# An antibody Fv against an ArsR family regulator

Target, an ArsR family transcriptional regulator from Gammaproteobacteria: MMSPTEFFKTLSDATRLRCLFLLSQCKSLCVCDFMEILDAPQSRISRHFKYLRDAGLVTDERKDQWVHYRINPELAPQWRDMLKQNMNHIRGQQPFVDDLARLKVYLERGCC

Starting Fv: VH: QITLKESGPTLVKPTQTLTLTCTVSGFSVSNKAVHWIRQPPGKALEWLGVIRGDGVTIYNAAFMSRLTITKDNSKNQVVLTMNNMDPVDTATYYCARLTLATPLRMYWGQGTLVTVSS VL: DIQMTQSPSSLSASVGDRVTITCKASQDIGKLLAWYQQKPGKAPKLLIYDATKLQTGVPDRFSGSGYGTDFTFTISSLQPEDIATYFCQQYFRLPLTFGQGTKLEIK

Binder residues are marked HC (heavy chain) or LC (light chain) and numbered sequentially along each chain. Unmarked residues are the target's. Nothing was measured in a lab: structures and outcomes alike came from computer prediction.

The site combined an acidic stretch (D33, E36, D39), a largely nonpolar patch (C30, C32, M35, W66) and a helix bearing D98, R102, V105 and Y106. The starting HC reached all three, while the LC met the helix.

## The center of the site, around target R102 and Y106

The first mutant, L to D at position 100 of the HC, was predicted to be very harmful. This CDR-H3 leucine had rested against E36, I37, R102 and Y106, with a backbone hydrogen bond to R102. The mutant could not be placed reliably on the target. Aspartate probably removed useful nonpolar surface while bringing a negative charge near E36.

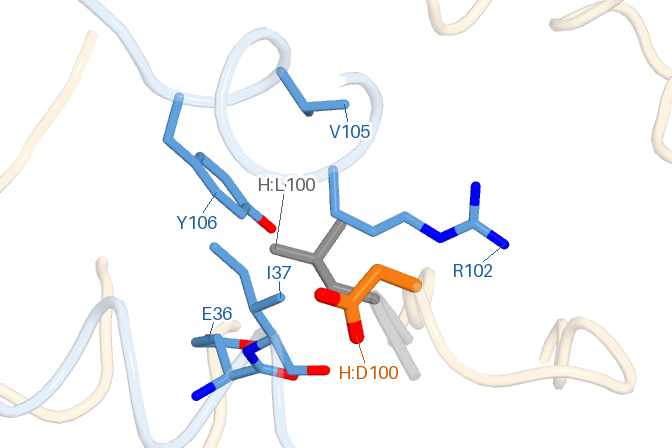
L to D at HC position 100, laid onto the earlier pose, with the old side chain gray, the new one orange and target E36, I37, R102 and Y106 blue. The close-ups each come from a single predicted structure, whose polar contacts are dashed; the description keeps to bonds found in a majority of the models.

Pairing K to Y at HC position 32 with L to Y at HC position 100 came out far behind the start in the prediction. HC K32, in CDR-H1, had formed a salt bridge with D39, which tyrosine cannot do. A rigid ring may also have fitted the leucine's space poorly, but there was no dependable structure to check.

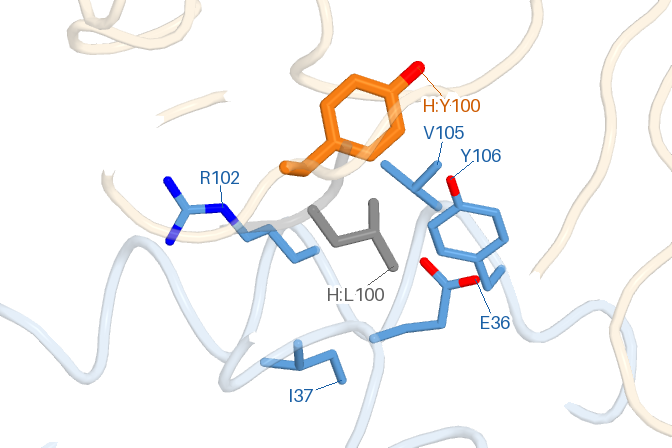
L to Y at HC position 100, among E36, I37, R102 and Y106.

L to G at HC position 98, with F to V at LC position 92, was predicted to be strongly harmful. These CDR3 residues had only brushed the target, both near V105, so direct contacts hardly explain why the modelled complex became uncertain. The larger side chains may have supported their loops.

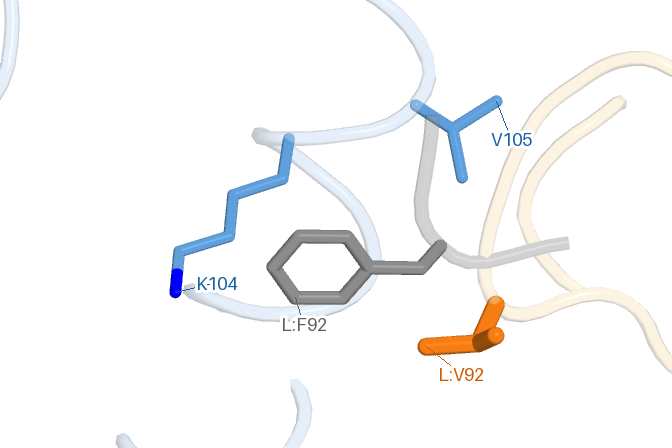
F to V at LC position 92, near K104 and V105.

D to E at LC position 50, in CDR-L2, came out behind in the prediction. The aspartate had made a salt bridge with R102, and the mutant's placement was unclear. Since glutamate keeps the charge, its extra length was the likely problem.

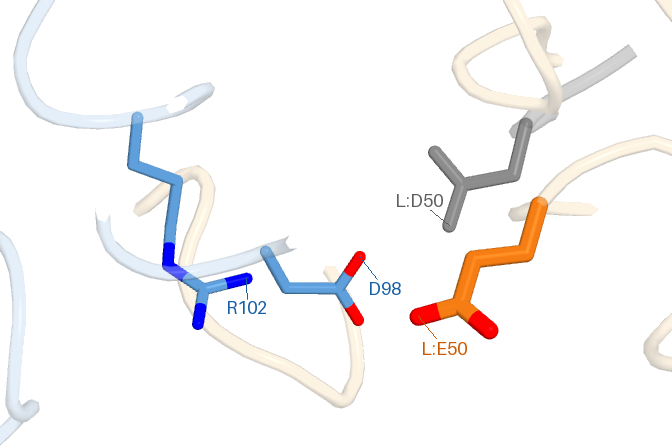
D to E at LC position 50, beside D98 and R102.

Two HC mutations, H to Y at position 35 and L to D at position 104, were together predicted to be harmful. HC H35 had leaned on Y106 and hydrogen-bonded to it, while HC L104 had lain against R102. No convincing complex emerged. Crowding at Y106 and lost nonpolar contact at R102 were both plausible causes.

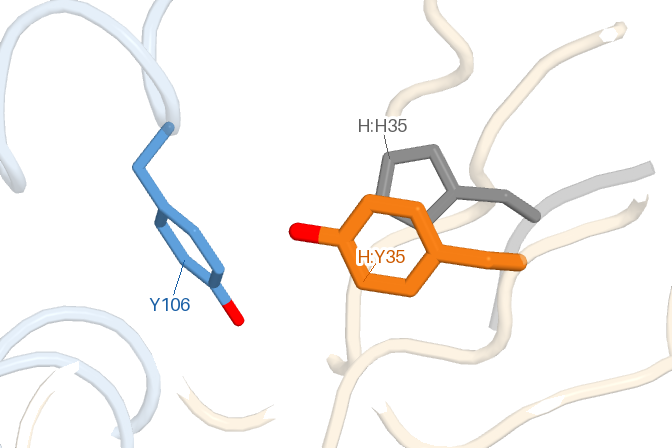
H to Y at HC position 35, next to Y106.

## The target's W66 patch and the LC side of the helix

In CDR-H2, G to A at HC position 53 plus D to R at HC position 54 fell behind the start in the prediction. The glycine had grazed W66, and the aspartate had sat against C30, C32 and W66. Arginine may have been too long for this patch, though the new contacts could not be established.

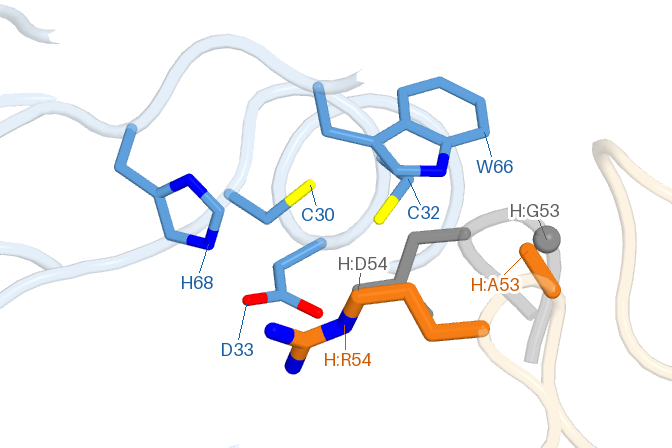
G to A at HC position 53 and D to R at HC position 54, near C30, C32, D33 and W66.

Y to F at LC position 91 was predicted to be very helpful and gave the best design so far. Either ring at this CDR-L3 position only skimmed V105. Elsewhere, HC R52 reached L107, HC A33 left Y106, and HC D54 drew close to the like-charged D33. These contacts do not explain the gain; perhaps the tyrosine hydroxyl had been costly to bury.

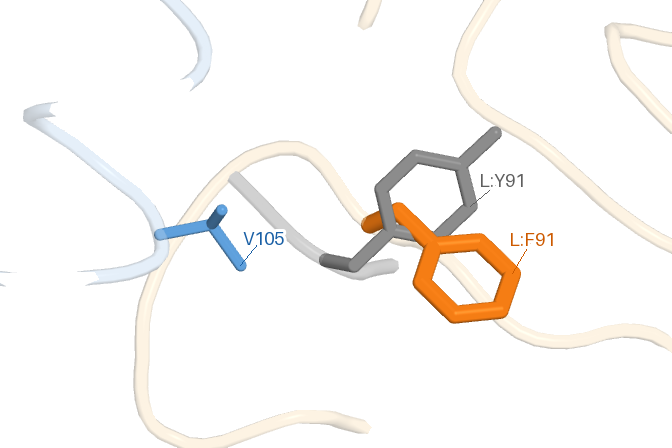
Y to F at LC position 91, near V105.

Adding R to K at HC position 105 and L to Y at LC position 32 came out ahead in the prediction, and both were kept. Neither side chain at the HC position held a steady target contact. In CDR-L1, the leucine had scarcely reached A101, whereas the tyrosine lay against A101 and R102 and hydrogen-bonded to D98. HC H35 and HC V50 also gained contact with Y106. A ring with a polar tip plausibly suited this helix, but neither mutation was tested alone.

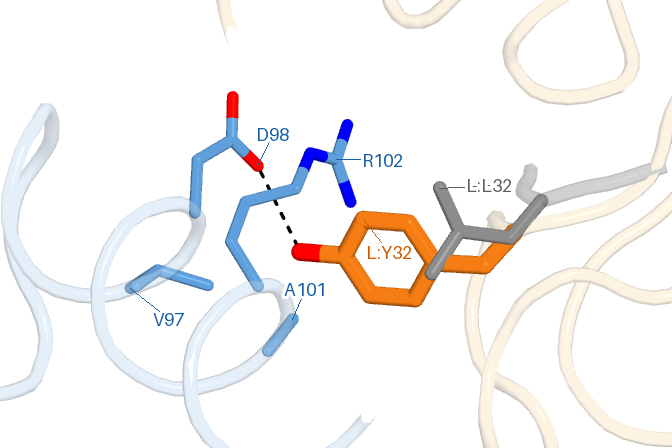
L to Y at LC position 32, with V97, D98, A101 and R102.

G to V at HC position 53 with D to N at HC position 54 was predicted to be helpful, and this mutant became the best design so far. Where glycine had offered almost nothing, valine nestled against C32, M35, E36 and W66, with a backbone hydrogen bond to E36. Asparagine kept the contacts with C32 and W66 without a negative charge. HC K32 gained a salt bridge to D39 and HC R52 one to E36, although HC N31, HC A33 and HC H35 lost interactions. The pair probably filled the patch better and suited its acidic surroundings.

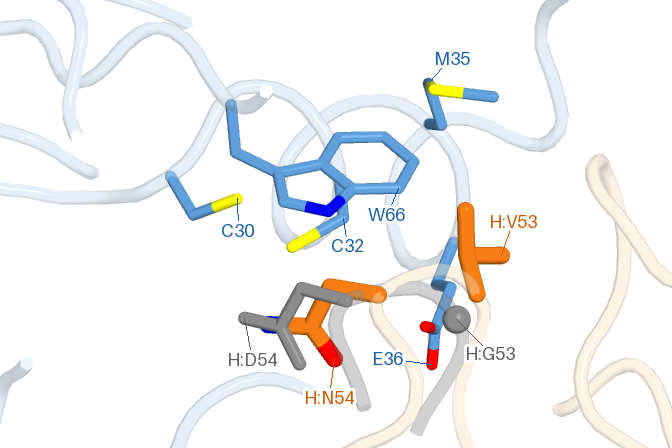
G to V at HC position 53 and D to N at HC position 54, with C32, M35, E36 and W66.

## The HC loops and their LC neighbors

L to A at HC position 100, combined with F to Y at LC position 92, finished far behind the best design so far in the prediction. Alanine kept the backbone bond to R102 and touched I37, but gave up the leucine's packing against R102, V105 and Y106. Both LC rings made only glancing contact, and HC T99 and HC K105 lost hold of D39. The result fitted a preference for leucine, without isolating it.

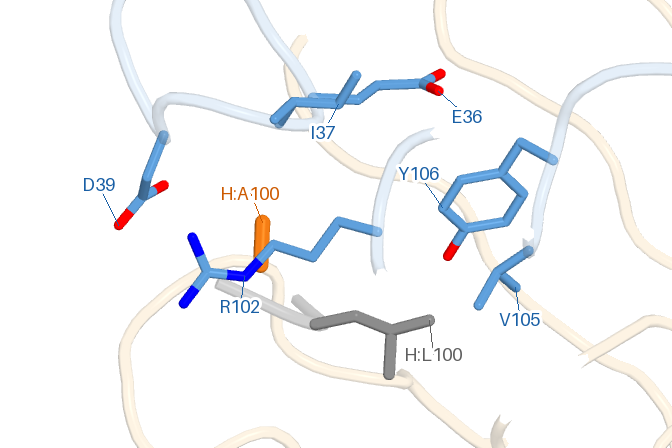
L to A at HC position 100, among I37, R102, V105 and Y106.

V to G at HC position 53 plus N to F at HC position 54 was predicted to be very harmful. Glycine kept none of the valine's contacts, and phenylalanine met C30 and W66 instead of C32 and W66. The Fv shifted, bringing HC I58 onto L107 and E108 and breaking the salt bridges from HC K32 to D39 and HC R52 to E36. The original pair may have anchored the pose.

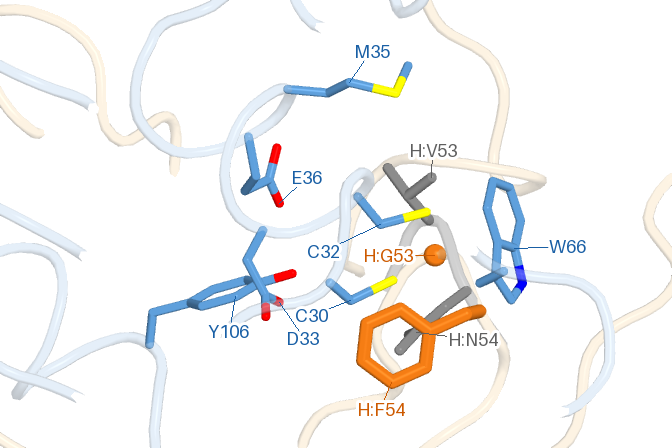
V to G at HC position 53 and N to F at HC position 54, with C30, C32, E36 and W66.

The prediction put N to F at HC position 54, joined by Y to N at LC position 32, far behind. Phenylalanine added V31 to the contacts with C32 and W66, but HC V53 came away from E36. The short LC asparagine lost the bond to D98 and hardly reached A101 and R102. Either mutation could have been responsible.

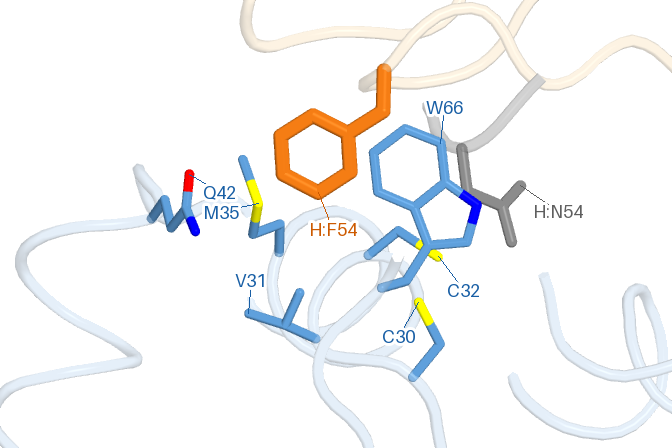
N to F at HC position 54, with V31, C32, M35 and W66.

## CDR-L3 and the charged edges

A to T at HC position 101 with L to R at LC position 94 was predicted to be harmful. Threonine replaced faint contacts with a backbone hydrogen bond to R102. Arginine kept the leucine's contact with V105, reached E108 and hydrogen-bonded to the backbone of V105, Y106 and L107. The added contacts leave the decline unexplained, though stripping water from polar groups can cost more than new bonds repay.

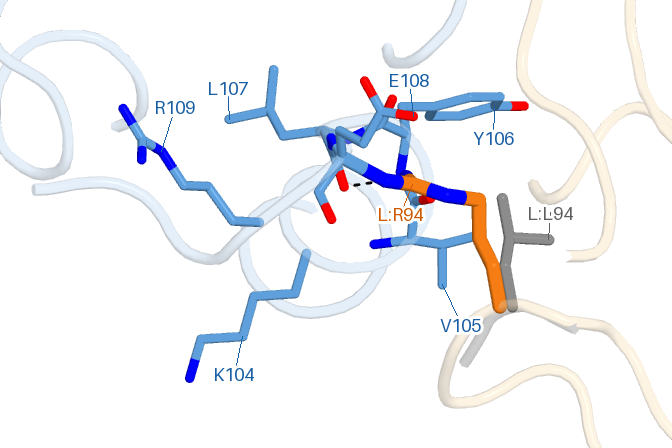
L to R at LC position 94, alongside V105, Y106, L107 and E108.

On its own, R to S at LC position 93 came out far behind in the prediction. Arginine had lain against K104 despite their like charges, while serine only grazed K104 and V105. HC T99 and HC K105 also lost D39, and HC L100 lost V105, suggesting that the long side chain helped seat the wider interface.

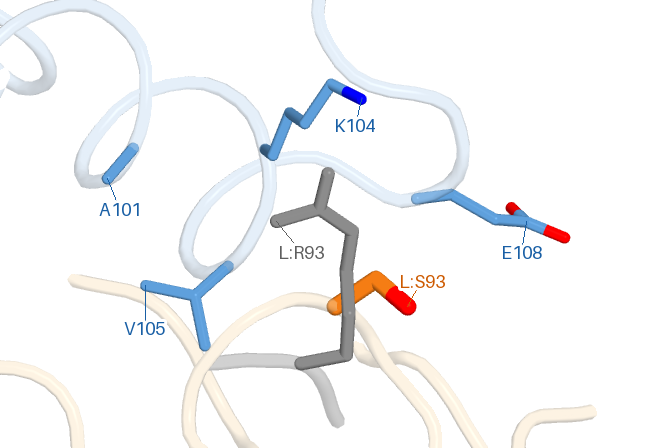
R to S at LC position 93, near A101, K104, V105 and E108.

R to D at HC position 52 together with F to Q at LC position 91 was predicted to be severely harmful. The arginine had formed salt bridges with D33 and E36 and touched Y106, and the phenylalanine by then rested on R102. The mutant had no trustworthy placement. Repulsion from the acidic stretch was likely, and losing the ring may have contributed.

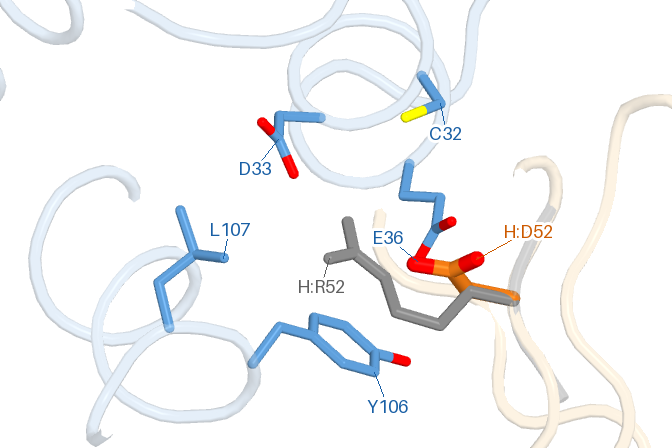
R to D at HC position 52, laid onto the earlier pose, with D33, E36 and Y106.

## The whole interface

The best design overall came out far ahead of the start in the prediction. It carried HC V53, HC N54, HC K105, LC Y32 and LC F91.

Final Fv: VH: QITLKESGPTLVKPTQTLTLTCTVSGFSVSNKAVHWIRQPPGKALEWLGVIRVNGVTIYNAAFMSRLTITKDNSKNQVVLTMNNMDPVDTATYYCARLTLATPLKMYWGQGTLVTVSS VL: DIQMTQSPSSLSASVGDRVTITCKASQDIGKYLAWYQQKPGKAPKLLIYDATKLQTGVPDRFSGSGYGTDFTFTISSLQPEDIATYFCQQFFRLPLTFGQGTKLEIK

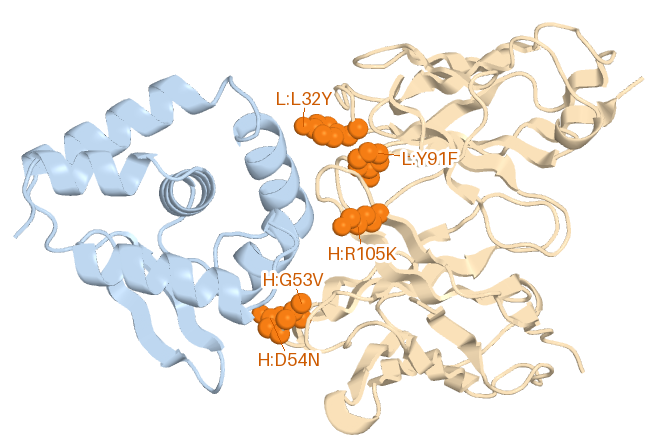
The final complex, with the target pale blue, the binder pale orange and side chains that differ from the start as orange spheres.

Along the target's helix, the predictions favored leucine at HC position 100, phenylalanine rather than tyrosine at LC position 91, aspartate rather than glutamate at LC position 50, and arginine rather than serine at LC position 93. Each was supported by a single mutation.

Paired mutations and modelled contacts pointed to a hydrogen-bonding ring at LC position 32 for D98, and to compact, neutral HC V53 and HC N54 on the W66 patch. They also suggested positive side chains at HC positions 32, 52 and 105, facing D33, E36 and D39.

The predictions disfavored mutants that put acids near the acidic stretch, shrank well-packed side chains or placed a bulky residue at HC position 54. Extra hydrogen bonds alone did not ensure better predicted binding.